Researcher: The target is the damage-inducible protein DinB, and the binder is a 68-residue minibinder.

Target sequence: MYRKVEDFLQDWNHEMEGTLRVLKAMTDEKLNQSIVDGHNTLGWLGWHLATAPAFFCGEVGLTVTPAGGPKDVPNNAEEIVQAYKKISEDVIQEVRTFTDGQLEETVQSFGGQIQRGTLLRKMIDHQTHHRGQMTVLLRQAGLKVPGVMGPTREEQM

Starting binder sequence: SRRRRRRERRRRLRIKLEIAEDFAEEFFNEGDDDSDSDEGEEIKEDFMRKIEELEKLIEELEKEEEEQ

Here is the predicted structure of the unmutated complex.
């Protein structure tokens, strides 16, 4: 739960950098990597993170525009990176328009009255969850896995 | 032009609808363990209400274009 806009912005900037490192590790050739057939792919997960802020911002009464619909997963890793970079920067601009008091106000979301600051926390949690899934798929694909919460074994060697 | 602005508004609403449907599937796909609880049912109803509102807005916009 965020009570101060600046606390959210500091965390979002930090998490955005970590997510960008993970997205930039993808290659066009490995976008279809999944844990097993029929499950979400690297490309889908990356695109989901590039569109998800539109949902969470919408829930708190802000608008950020995704580069395309969630079903239109690009076949190009760089397009996913640029779409995420754009929308994540738009989150910063839109959330900056709130006051701290507005974060404590509630909206109807997730089946009840929930504070805007809690929804902003959920956006970061959702991103962290799927970003973790992506690091596993990167390793399965034989791609370099960047450090997010700390350096990876690969980076330390 | 007015026609271009209406087409763009309709496109944005369709993307918003698709995102809402995507998140509904993510949180309630396959009817996992929370779909039968009171809390889970309230969350599902909230998502369905938002989807229905978006569908209605898109229909109203399409109707306005036909009548003009």
């Amino acid at each position: 739960m965020y009570r101060k806009v600046e606390d959210f912005l500091q965390d979002w900037n930090h998490e955005m950098e970590g997510t960008l490192r993970v997205l930039k590790a993808m290659t066009d050739e490995k976008l279809n990597q999944s844990i097993v057939d029929g499950h979400n792919t690297l490309g889908w997960l990356g695109w989901h993170l590039a569109t998800a802020p539109a949902f969470f911002c919408g829930e708190v009464g802000l608008t950020v525009t995704p580069a395309g619909g969630p079903k239109d997963v690009p076949n190009n890793a760089e397009e996913i990176v640029q779409a995420y970079k754009k929308i994540s920067e738009d989150v910063i601009q839109e959330v900056r328009t709130f006051t701290d008091g507005q974060l404590e106000e509630t909206v109807q979301s997730f089946g009840g009255q929930i504070q805007r600051g809690t929804l902003l926390r959920k956006m970061i949690d959702h991103q962290t969850h799927h970003r973790g899934q992506m690091t596993v798929l990167l390793r399965q694909a034989g791609l370099k896995v960047p450090g997010v919460m700390g350096p990876t074994r690969e980076e330390q060697m | 032009s007015r026609r271009r602005r209406r087409r763009e508004r309709r496109r944005r609403l369709r993307i918003k609808l698709e995102i809402a449907e995507d998140f509904a599937e993510e949180f309630f796909n396959e009817g996992d363990d929370d779909s039968d609880s009171d809390e889970g049912e309230e969350i599902k109803e909230d998502f369905m209400r938002k989807i229905e509102e978006l569908e209605k807005l898109i229909e109203e916009l399409e109707k306005e274009e036909e009548e003009q």

What site does the binder cover?

Modeller: The binder's first helix lies across a hydrophobic patch formed by target A52, F55 and F56, reaching the target loop around P70 and target histidines H48, H126 and H130. Its second helix meets target E59 and the loop carrying target F110 and G111. All structures and effects on binding here are computed predictions, not measurements.

Researcher: Take the best design so far as the template for each variant. How does A20H change binding?

Modeller: It is predicted to boost binding. Binder A20, in the first helix, has no stable contact with the target. Histidine reaches far enough to lie against target F55 and hydrogen-bond to target E59. A ring bearing polar nitrogens plausibly suits a spot where an aromatic group neighbours an acid. This variant becomes the template.

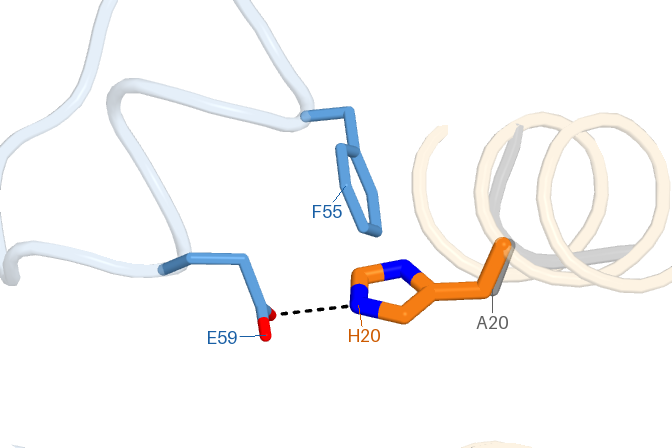
A20H beside target F55 and E59, with the old side chain in gray, the new one in orange and target residues in blue. The close-ups each come from a single predicted structure, whose polar contacts are dashed; the discussion ignores those that don't recur across predictions.

Researcher: Is it true that D46T would leave binding unaffected?

Modeller: No, predicted binding drops. Binder D46, in the second helix, rests against target S109 and G111 and hydrogen-bonds to the backbone of target F110 and G111. Threonine keeps only the bond to G111. Binder H20 also loses its hydrogen bond to target E59, while binder K50 loses its salt bridge to E59 and its bond to the target Q108 backbone. The aspartate may therefore position a wider polar network. The template keeps D46.

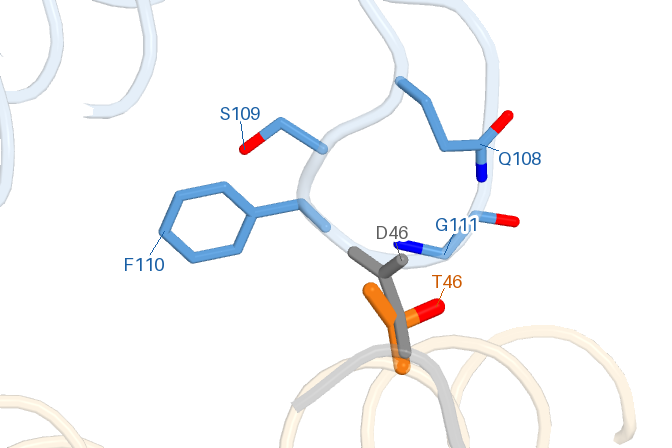
D46T with target Q108, S109, F110 and G111.

Researcher: What verdict would you give H20Q?

Modeller: Neutral; modelled binding is flat. Glutamine still touches target F55 but lacks the hydrogen bond to target E59, and binder D46 now sits near E59's like charge. Since glutamine roughly matches histidine, reaching F55 may matter more than making that bond. H20 stays.

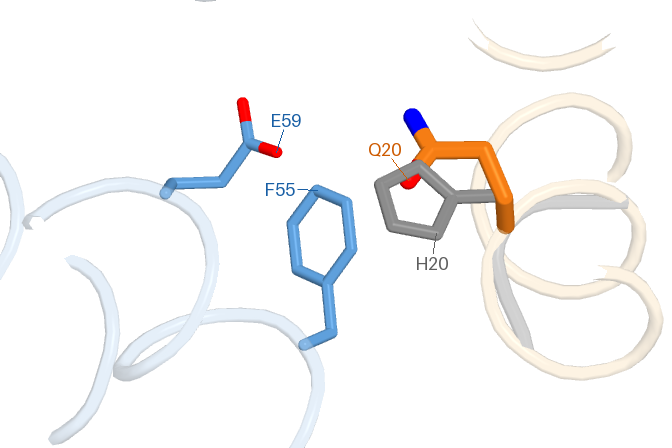
H20Q with target F55 and E59.

Researcher: Characterise the effect of I15L.

Modeller: Neutral: computed binding is about the same. This first-helix side chain trades contact with target G68 and G69 for contact with target P66. Either hydrophobic shape seems able to rest on that loop. The template keeps I15.

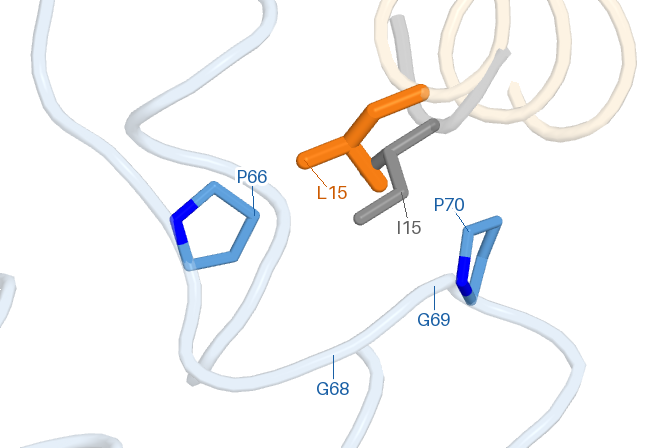
I15L with target P66, G68, G69 and P70.

Researcher: Quick check on I43L: gain, loss, or wash?

Modeller: A predicted wash. From the binder's second helix, isoleucine and leucine both lean on target F110. That ring appears indifferent to where its hydrophobic partner branches, and I43 stays.

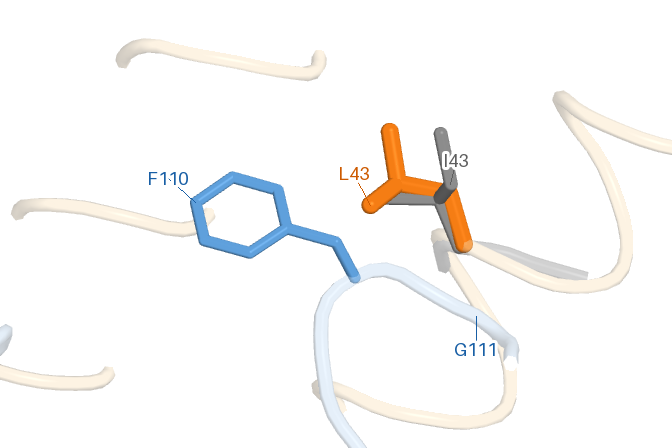
I43L with target F110 and G111.

Researcher: Can I order E42L without worrying about losing binding?

Modeller: Going by the prediction, yes; binding should hold steady. Binder E42, in the second helix, only grazes target G111, whereas leucine makes fuller contact. Glycine offers little surface to bury, which may explain why this brings no clear benefit. The mutation is not carried forward.

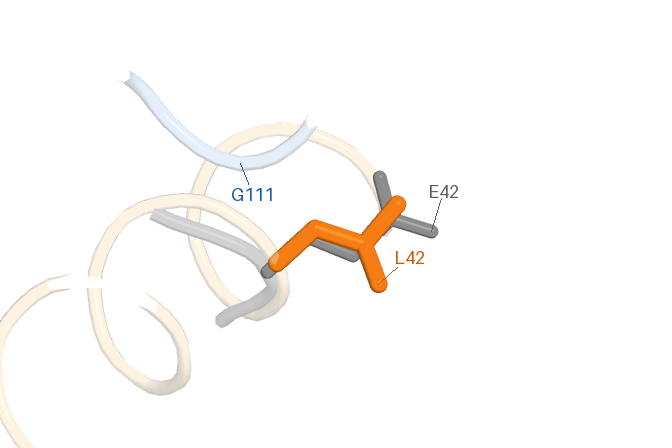
E42L with target G111.

Researcher: Explain briefly how D22R changes binding.

Modeller: It leaves predicted binding as is. In the template's first helix, D22 hydrogen-bonds to target H48 and touches target P70. Arginine keeps P70, gives up the bond and reaches target W44. The exchange may balance out, and a negative charge seems dispensable here. The template is unchanged.

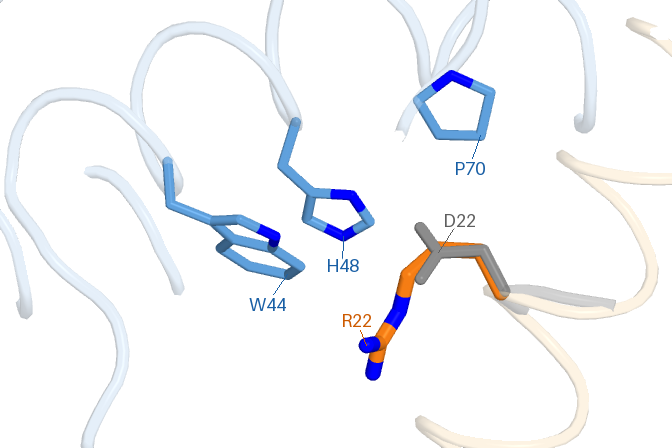
D22R with target W44, H48 and P70.

Researcher: Would F23L/E30A leave binding unaffected?

Modeller: Yes, essentially unaffected in the prediction. Binder F23, in the first helix, nestles among target H48, A52, F55, F56 and H126. Leucine loses H48 and A52 but holds the rest, apparently supplying enough hydrophobic bulk. Binder position 30 lies in a loop and makes no lasting target contact with either side chain. Neither mutation is kept.

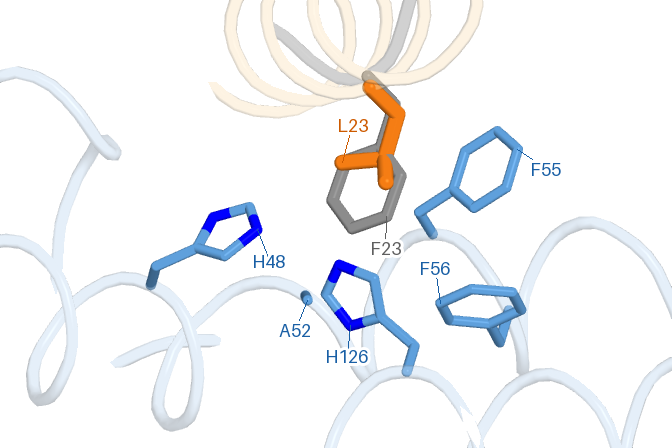
F23L with target H48, A52, F55, F56 and H126.

Researcher: What is your verdict on I15T/F23Y?

Modeller: Strongly unfavourable; predicted binding goes far down. Threonine at binder position 15 loses target G68 and G69 and only brushes target P66. Tyrosine at binder position 23 keeps all of phenylalanine's neighbours, and binder D46 gains a hydrogen bond to target Q108, so the contacts alone don't explain so large a fall. Burying tyrosine's hydroxyl without a partner could be costly, as could losing hydrophobic cover on the loop. The mutations come together, so neither can be singled out, and both are dropped.

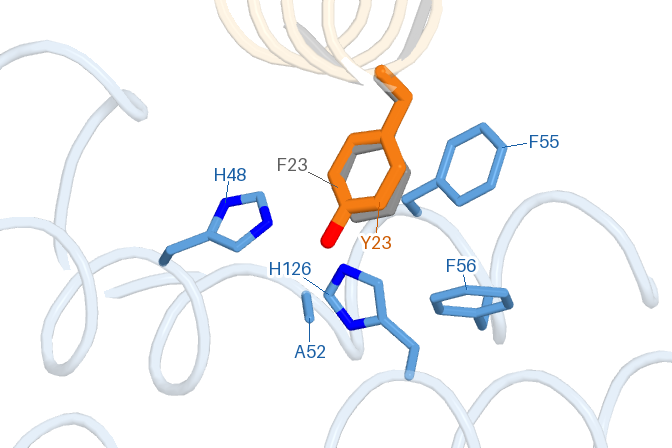
F23Y with target H48, A52, F55, F56 and H126.

Researcher: How would you characterise F23L/E42R?

Modeller: Neutral: modelled binding is essentially unaltered. Binder L23 again meets target F55, F56 and H126, while binder R42 settles against target G111. Binder H20 loses its hydrogen bond to target E59, another hint that this bond is not essential. The template still carries only A20H.

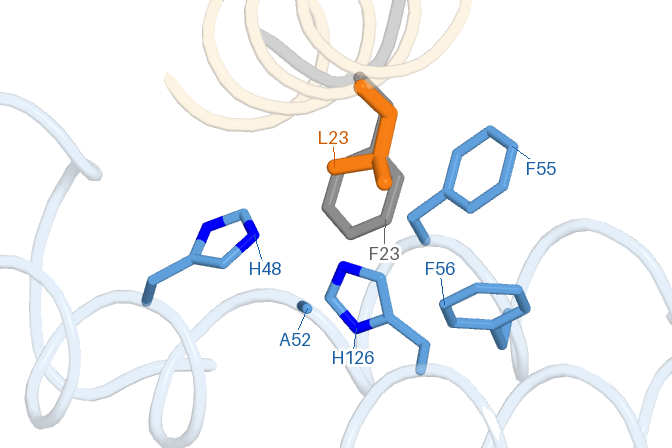
F23L among target H48, A52, F55, F56 and H126.

Researcher: And I19L/E42A: gain, loss, or wash?

Modeller: A predicted gain. Binder I19, in the first helix, touches target F55 and P70; leucine keeps both and adds target T51 and A54. Alanine at binder position 42 sits against target G111, which glutamate only skims. Target K71 also comes into play, touching binder E18 and forming a salt bridge with binder D22.

Leucine branches farther from the backbone than isoleucine, which may let it fit the target helix more closely. Removing the glutamate could contribute too, and neither mutation appears alone, so the credit belongs to the pair. Both join A20H in the template.

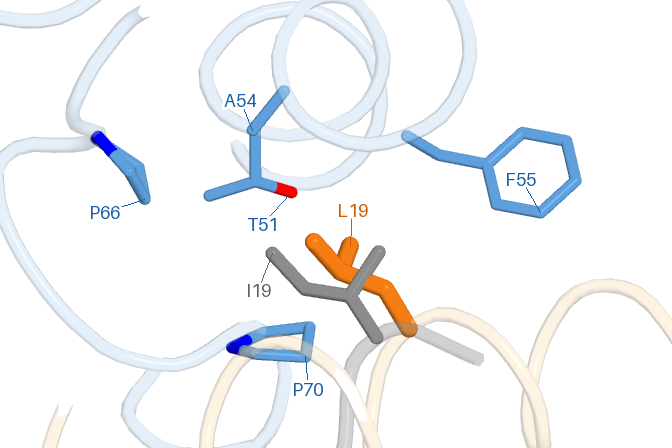
I19L with target T51, A54, F55, P66 and P70.

Researcher: Could I order F27Y without losing binding?

Modeller: Yes, binding is expected to hold steady. Binder F27, in the first helix, touches target F110, whereas tyrosine has no persistent target contact. The loss may be tolerated because the template also covers F110 with binder I43 and F47. F27 stays.

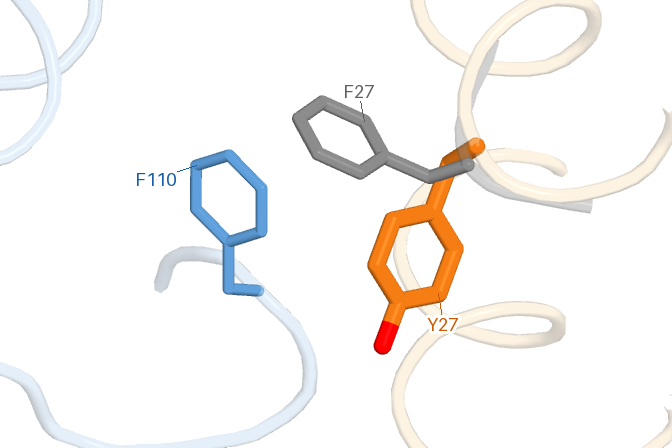
F27Y with target F110.

Researcher: What does K16M do to binding?

Modeller: It leaves computed binding about where it is. Binder K16, in the first helix, has no regular partner on the target. Methionine reaches target A54, but this small hydrophobic contact seems to add little. The template keeps lysine.

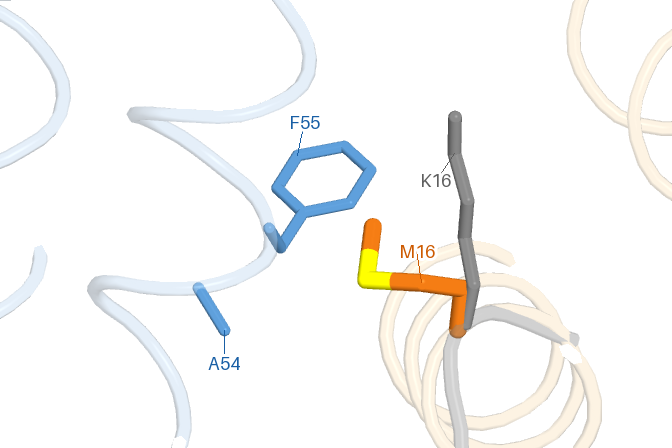
K16M with target A54 and F55.

Researcher: Is it true that D22L would make no difference?

Modeller: Yes, essentially none is predicted. Binder D22 now forms a salt bridge with target K71, and leucine exchanges it for contact with target P70. A nonpolar contact with the proline ring may offset the lost charge pair. As with arginine, the position looks permissive. D22 stays.

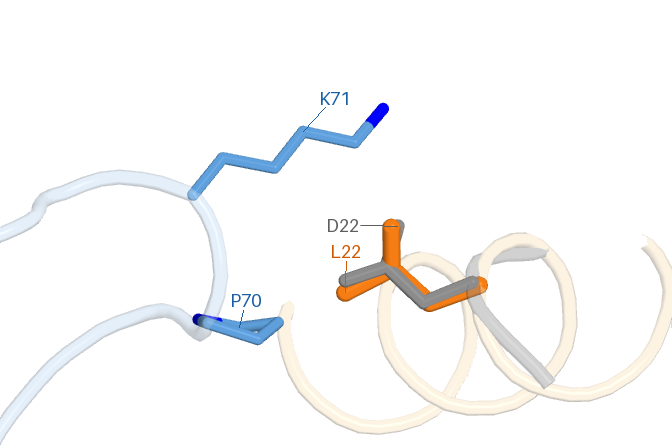
D22L with target P70 and K71.

Researcher: What verdict does K16M/D33S get?

Modeller: Neutral; predicted binding is flat. Binder M16 again picks up target A54. Binder position 33, in a loop, has no settled target contact as aspartate or serine. This agrees with K16M alone, and neither mutation is adopted.

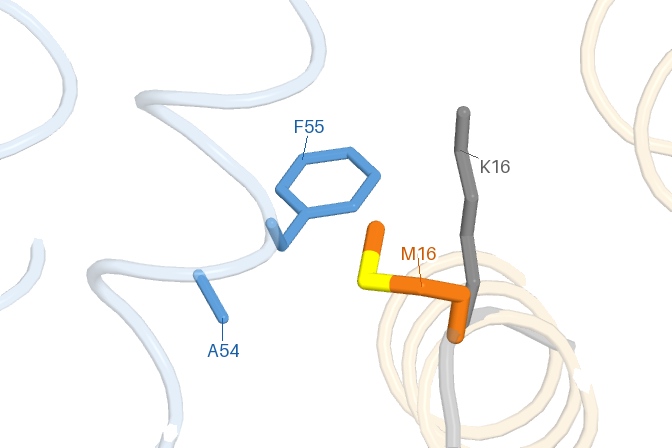
K16M beside target A54 and F55.

Researcher: Characterise the effect of F23S.

Modeller: Unfavourable: predicted binding suffers. Where binder F23 spans target H48, A52, F55, F56 and H126, serine reaches only F55. Binder L19 also loses its contact with target F55. A small polar side chain probably leaves the hydrophobic patch underfilled, whereas leucine is bulky enough to cover it. The template keeps F23.

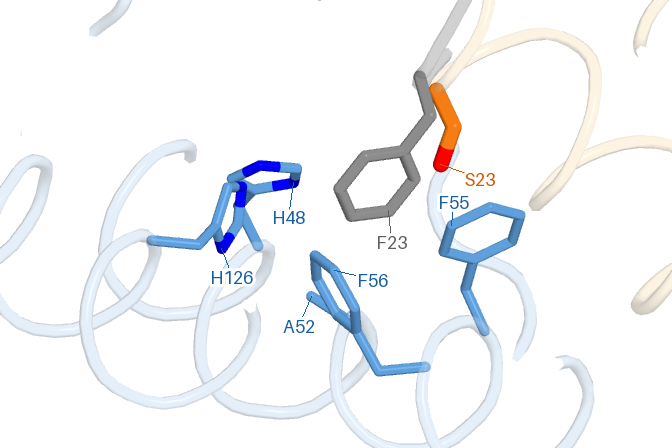
F23S with target H48, A52, F55, F56 and H126.

Researcher: Which design is best overall?

Modeller: The one carrying I19L/H20's parent mutation A20H together with E42A, that is, I19L/A20H/E42A. It is predicted to bind better than the start, and its interface is modelled with confidence.

Final binder sequence: SRRRRRRERRRRLRIKLELHEDFAEEFFNEGDDDSDSDEGEAIKEDFMRKIEELEKLIEELEKEEEEQ

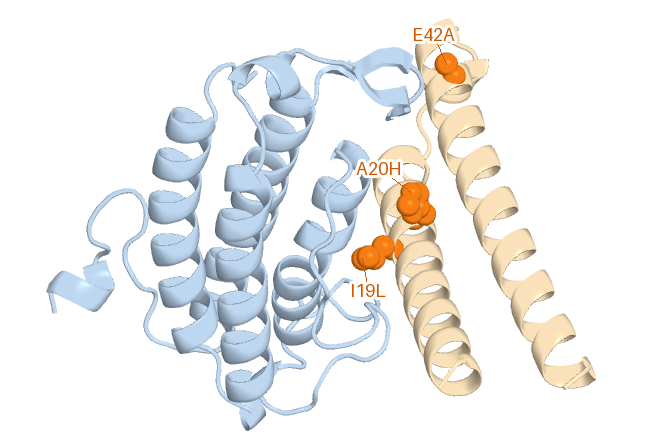
The whole final complex, with the target in pale blue, the binder in pale orange and the side chains changed by I19L/A20H/E42A as orange spheres.

Researcher: So what does this target want from a binder?

Modeller: The predictions favour hydrophobic cover around target F55, flanked by polar contacts. On the binder, that means a bulky nonpolar residue at 23, either phenylalanine or leucine, and a side chain at 20 long enough to reach F55, such as histidine or glutamine. Leucine at 19 is favoured together with alanine at 42. Aspartate at 46 is preferred to threonine for holding the backbone of target F110 and G111.

In the modelled interface, binder E26 also hydrogen-bonds to the target histidines, binder F47 contacts target F55 and F110, and binder K50 pairs with target E59, though no variant tests replacing them. Binder positions 16, 22, 27 and 43 tolerate the substitutions tried, as does leucine at 15, but an extra peripheral contact need not improve predicted binding. The predictions argue against F23S, D46T and, most strongly, the combination I15T/F23Y.